# Changing a helical minibinder against SlyX

A methionine, the only one in the binding site, lies among the leucines and isoleucines of a long helix in SlyX from a Spirochaetota bacterium. The starting design, a 93-residue minibinder, laid two helices along this part of the target.

Target sequence: MQSDYSTEIQLMHLEDQINRMNLVLADQGHHIDKLTGIITSLKTRLKLLEEGSSGEGVNFDSGGPSEIHPDGGKR

Starting binder: DSEEEKEKLEELREKVEEEAEIVDVLEEAVEELAEMRDEVLEGAKELAADPNPSPASLVRIAQLRGGAAEITEALEFASENLKENRENLEELA

The predicted pose of the binder on its target:
Amino acid sequence: MQSDYSTEIQLMHLEDQINRMNLVLADQGHHIDKLTGIITSLKTRLKLLEEGSSGEGVNFDSGGPSEIHPDGGKR
Amino acid sequence: DSEEEKEKLEELREKVEEEAEIVDVLEEAVEELAEMRDEVLEGAKELAADPNPSPASLVRIAQLRGGAAEITEALEFASENLKENRENLEELA
């Protein structure tokens, strides 16, 4: 009888872990797609900078400041 | 119910394997971004070593430094995700 109670606690822990994993995995698909796109874009733009110094049409968006690192972080 | 516990253990194992795969992808992204940043910064440093740079060289230095800043932001994003996913794996161990 009491072993059923212990099993029920175990199932609660497993379900909690599965739910946590589902939340993480649902977010990560978007994040990995975003990273893949960023890396591909950066690779292309860097190749153009190396090969086409005559092109100079490559424009990195330096106007996107590091909001995590504001200008006050001079150190 | 032993059968239900077995099913949830199998489901959890599959999620752990998927999470481990995500960690591998993120590790590769971090490594690649770090290599790109180092390459860009080295290129900018080489151009900046010229004591009498042309206007075109100054533009190129600015472009490389802007690229390095953009890469750094992407690297921070990737590193934050990697840390989070590694912690999730450790919690399941």

All structures and outcomes here were computed, and none was checked by experiment. Each variant was made from, and compared with, the best design so far. Changes always refer to binder residues.

## 1. D1S, E5P, L33R and E91K

Together, D1S, E5P, L33R and E91K left predicted binding about the same. Binder positions 5 and 91 lost their packing on target Leu11 and salt bridge to Arg20, respectively, while position 1 remained uninvolved. The pose shifted, with binder Arg33 meeting target Val24 where leucine had met Ile39. The contacts did not explain the even result, and the starting design stayed.

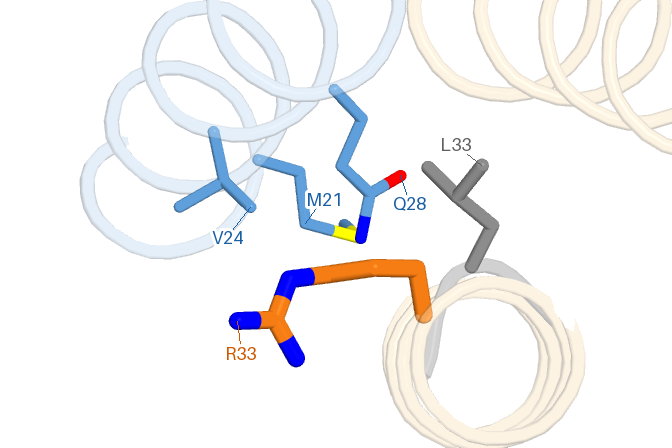
L33R near target Met21, Val24 and Gln28, with the old side chain gray, the new one orange and target residues blue. Dashes in these pictures mark polar contacts in a single prediction; only those that persist from model to model count as bonds in the text.

## 2. N88Y

With N88Y, predicted binding became much stronger. In the binder's second helix, asparagine had only grazed target Val24, whereas tyrosine packed against both Val24 and Met21. Its broad ring probably covered nonpolar surface beyond the reach of a short amide. Binder Val16 also replaced Glu19 against Met21, and binder Asn81 lost its hydrogen bond to target Gln28. N88Y was carried forward.

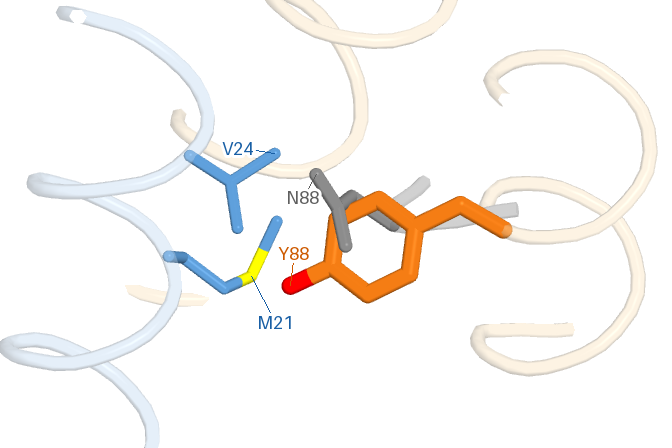
N88Y beside target Met21 and Val24.

## 3. R60D, Q63D, L64I and N85H

Predicted binding fell sharply with R60D, Q63D, L64I and N85H, which were discarded. Binder Arg60's hydrogen bond to the backbone of target Leu49 disappeared. In a different pose, both new aspartates paired with target Arg45, and binder Ile64 moved from Leu49 to Leu42, Arg45 and Leu46. Binder His85 met Met21 and Leu25 instead of Gln28. The new salt bridges evidently did not compensate, though no single change could be blamed.

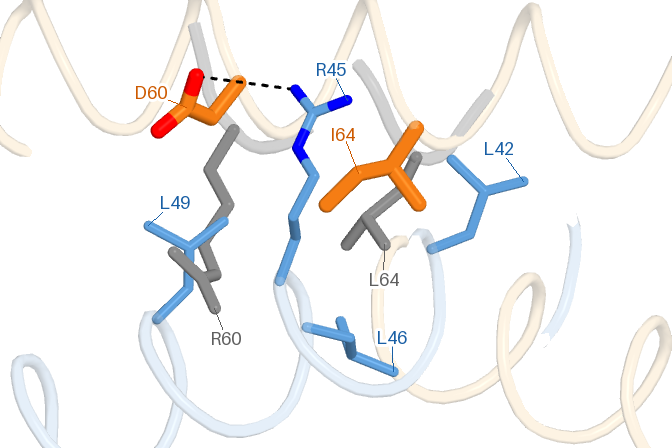
R60D and L64I near target Leu42, Arg45, Leu46 and Leu49.

## 4. R60I

R60I alone made predicted binding much weaker and was dropped. Isoleucine packed on target Leu49, but its side chain could not donate arginine's hydrogen bond to that residue's backbone. As with aspartate, the pose changed, suggesting that the bond helped locate the binder's second helix.

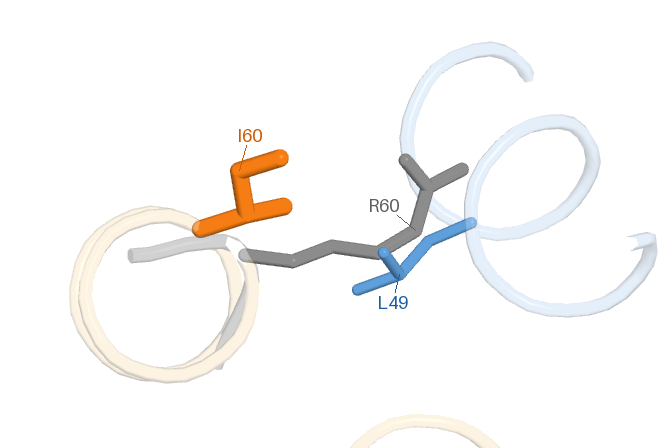
R60I beside target Leu49.

## 5. V40P

V40P had no clear effect on predicted binding. Valine in the first helix had packed against target Leu46, which proline hardly reached. Proline usually strains a helix, so the tolerance was surprising, and this contact may have contributed little. Valine was retained.

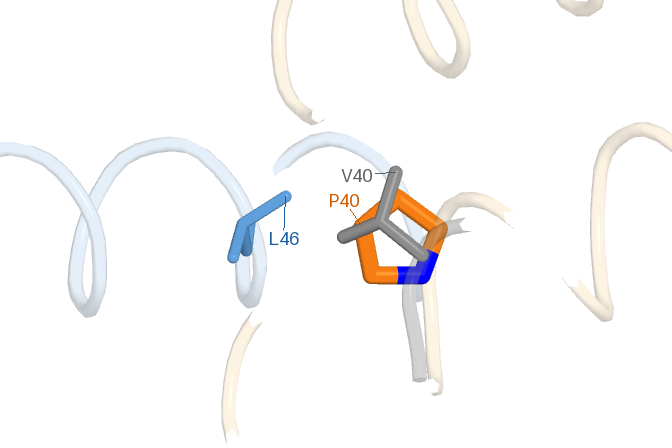
V40P near target Leu46.

## 6. E32N, V40P, Q63A and F77E

Combining E32N, V40P, Q63A and F77E greatly reduced predicted binding. The variant could not be placed reliably and was set aside. Previously, binder Glu32 had formed a salt bridge with target Lys43, Gln63 had rested on Leu49, and Phe77 had covered His31, Lys34 and Leu35. Since V40P was tolerated alone, the loss of a charge pair or an aromatic ring was a likelier cause, but neither was isolated.

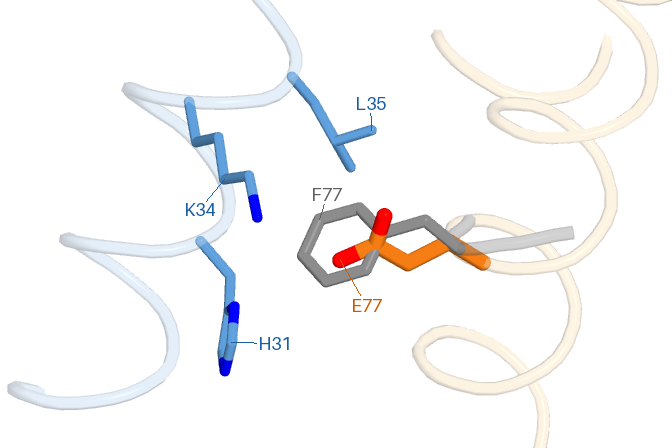
F77E with target His31, Lys34 and Leu35.

## 7. V25L

Predicted binding was essentially unchanged by V25L. Both side chains packed on target Ile32, while a neighboring contact with that residue passed from binder Ile22 to Leu26. The larger side chain apparently just redistributed the packing, and valine stayed.

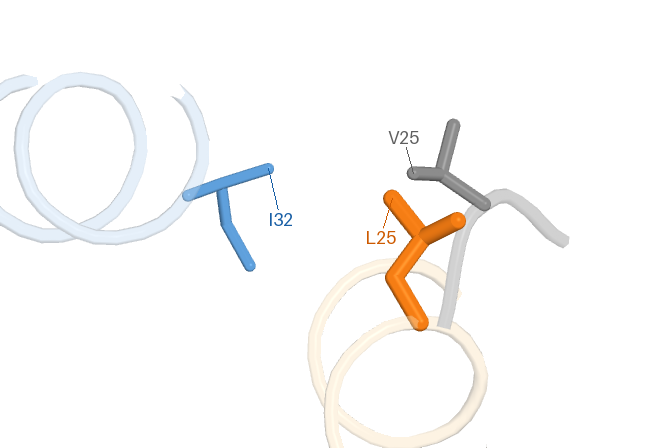
V25L against target Ile32.

## 8. N81H

After N81H, predicted binding held steady. Histidine in the second helix kept asparagine's packing on target His31 but lost the hydrogen bond to it. That bond therefore seemed dispensable, at least with a ring in its place. The change was not adopted.

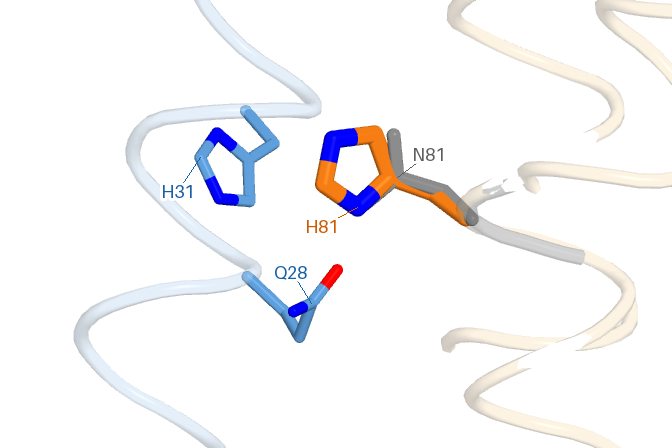
N81H near target Gln28 and His31.

## 9. K15N

K15N also left predicted binding level. Like lysine, asparagine packed on target Met21 and Leu25 and hydrogen-bonded to Asn22, although binder Tyr88 lost touch with Met21. A positive charge did not appear necessary at this first-helix position. Lysine remained.

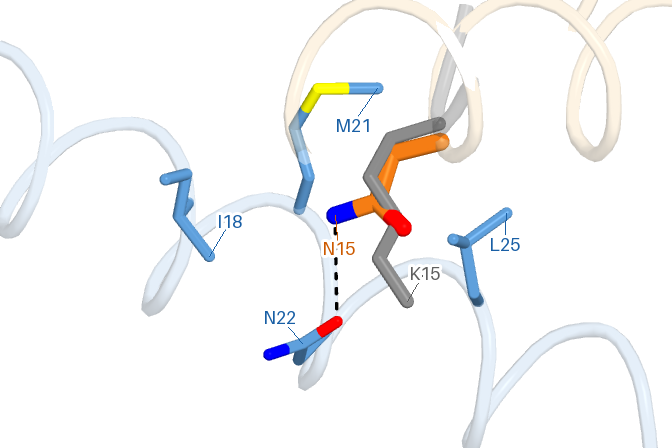
K15N among target Ile18, Met21, Asn22 and Leu25.

## 10. E32F, F77N, A78L and N85Y

The set E32F, F77N, A78L and N85Y gave far weaker predicted binding and was rejected. No dependable pose emerged. The changes removed the binder's charged partner for target Lys43 and its ring over His31, Lys34 and Leu35. They also added bulk where binder Ala78 had met Leu35 and Asn85 had bonded to Gln28. Lost contacts and crowding were both plausible causes.

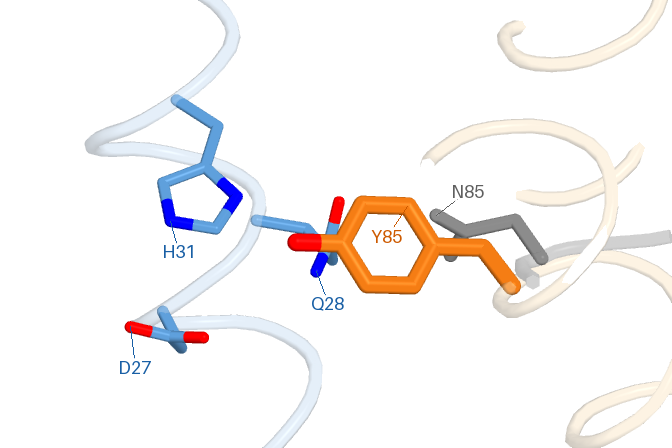
N85Y, overlaid on the earlier pose, near target Asp27, Gln28 and His31.

## 11. N85I

Predicted binding was reduced by N85I. Asparagine had packed against target Gln28 and hydrogen-bonded to it, whereas isoleucine lay on Leu35 and Ile39 in a different pose. The matched amides may have helped keep the helices in register, which also fit the poor results of the variants carrying histidine or tyrosine here. Asparagine was kept.

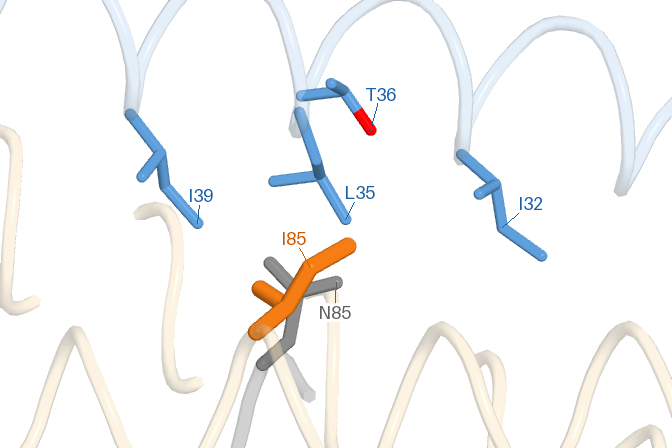
N85I near target Ile32, Leu35, Thr36 and Ile39.

## 12. L12K, V16I, E19L and I22V

L12K, V16I, E19L and I22V together improved predicted binding, and all were carried forward. In the first helix, leucine at position 12 had packed on target Gln17 and Ile18; lysine lay along Gln17 and Met21 and hydrogen-bonded to Gln17. Binder Leu19 packed on target Leu25, which glutamate had only brushed. Binder Ile16 largely withdrew from Met21, and Val22 gave up Leu25 but kept Gln28 and Ile32.

Elsewhere, binder Lys8 reached target Leu11, Lys15 packed on Asn22, and Asn81 regained its bond to Gln28. Lysine's polar tip and leucine's nonpolar bulk plausibly suited their partners, but no change was tested separately.

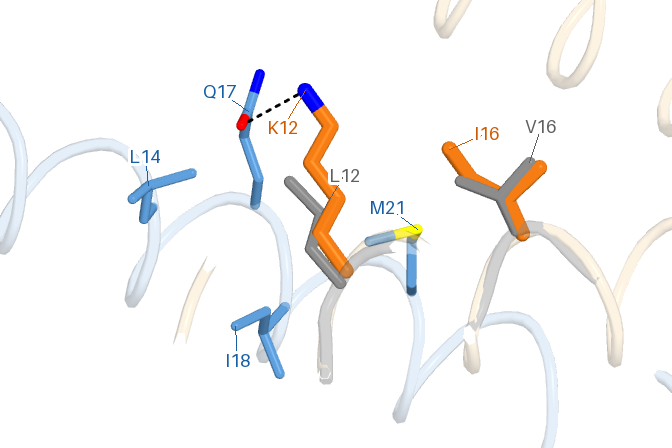
L12K and V16I near target Leu14, Gln17, Ile18 and Met21.

## 13. A34T

A34T made little difference to predicted binding and was not kept. Neither side chain had a lasting contact with the target from this first-helix position. Binder Gln63 lost its hydrogen bond to the backbone of target Val58, without evident cost.

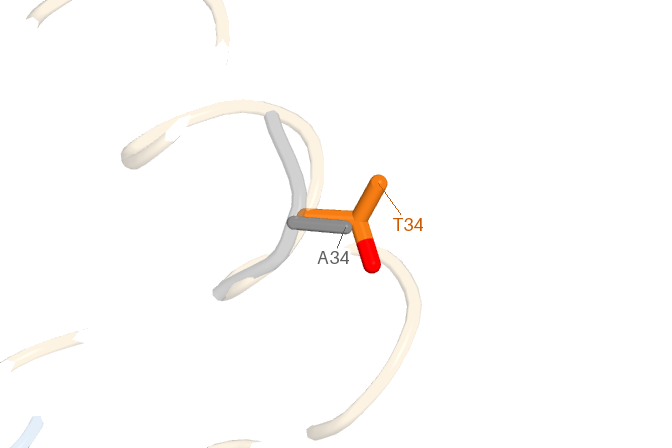
A34T, with no target residue close enough to show.

## 14. K8L

With K8L, predicted binding was neither clearly stronger nor weaker, so lysine stayed. Leucine preserved the first helix's packing on target Leu11, Leu14 and Ile18 and added Glu15, while binder Gln63 again lost its backbone bond. Lysine's hydrocarbon stem probably already covered this patch adequately.

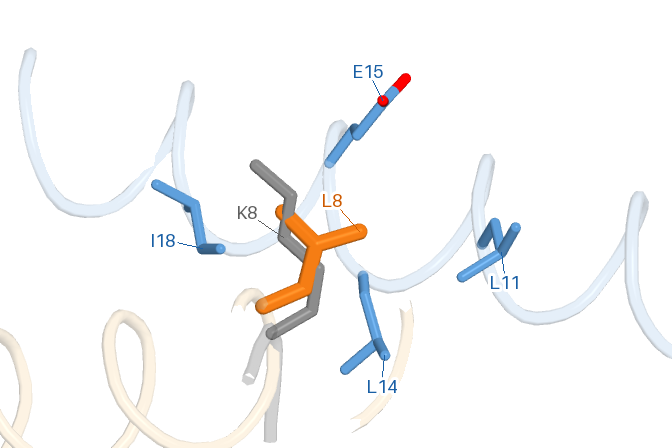
K8L against target Leu11, Leu14, Glu15 and Ile18.

## 15. M36Q

M36Q cut predicted binding severely and was discarded. Methionine in the first helix had packed against target Leu42 and Lys43, but the glutamine variant had no reliable pose. Because the two side chains are similar in length, the likely problem was a polar amide facing leucine and the nonpolar stem of lysine.

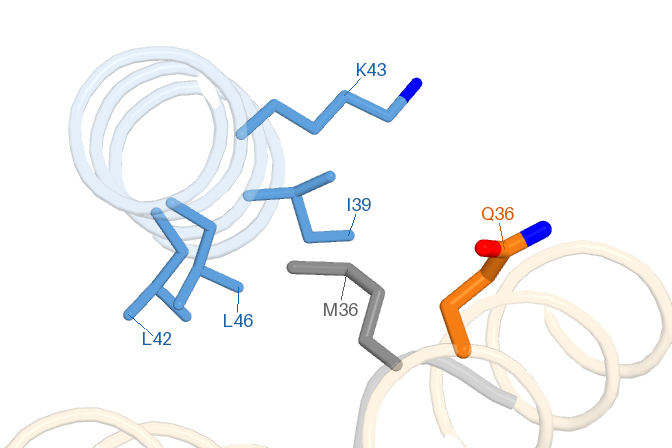
M36Q, overlaid on the earlier pose, near target Ile39, Leu42, Lys43 and Leu46.

## 16. D1V, L33D, M36N and E70M

Predicted binding was much weaker with D1V, L33D, M36N and E70M, which were not retained, and the pose was again uncertain. Binder Asp1 had been marginal, but Leu33 had covered target Ile39, and Glu70 had paired with Arg45 and touched Phe60 and Ser66. Replacing binder Met36 with an amide echoed the previous variant, although the other changes could also have contributed.

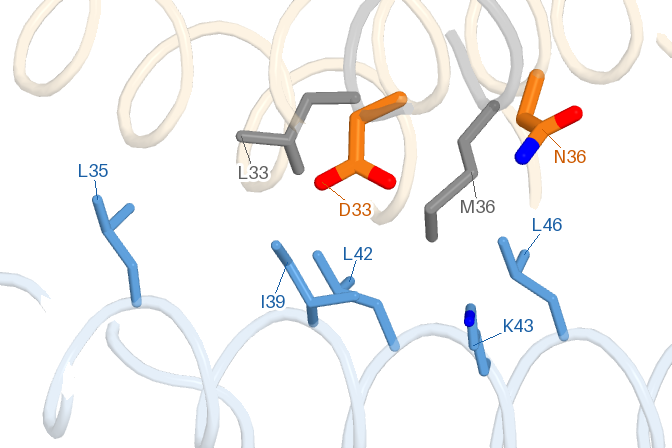
M36N and L33D, overlaid on the earlier pose, near target Leu35, Ile39, Leu42, Lys43 and Leu46.

## The resulting design and what SlyX favored

Variant 12 was the best overall, carrying L12K, V16I, E19L, I22V and N88Y. Its modelled interface was confident, and its predicted binding was much stronger than the starting design's.

Final binder: DSEEEKEKLEEKREKIEELAEVVDVLEEAVEELAEMRDEVLEGAKELAADPNPSPASLVRIAQLRGGAAEITEALEFASENLKENREYLEELA

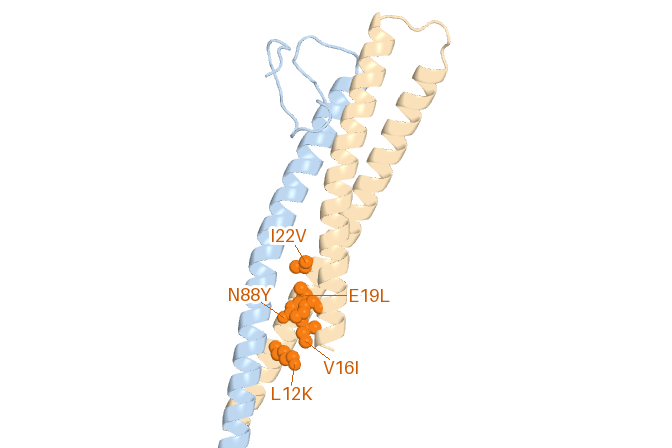
The final complex, with the target pale blue, the binder pale orange and changed side chains as orange spheres.

The predictions favored nonpolar packing along the target helix, with polar contacts that seemed to fix the register. Single changes gave the clearest support to four binder residues: aromatic Tyr88 over target Met21 and Val24, nonpolar Met36 against Leu42 and Lys43, Arg60 donating to the Leu49 backbone, and the Asn85 amide facing Gln28.

Evidence from grouped changes was less direct. It favored binder Lys12 by target Gln17, Leu19 on Leu25, Phe77 over His31 and Leu35, and the acidic Glu32 and Glu70 opposite Lys43 and Arg45. Binder positions 8, 15, 25, 34, 40 and 81 tolerated their replacements without gain.

The predictions argued against polar amides at binder position 36, against isoleucine at 60 or 85, and against trading the established pose for new salt bridges or hydrophobic contacts.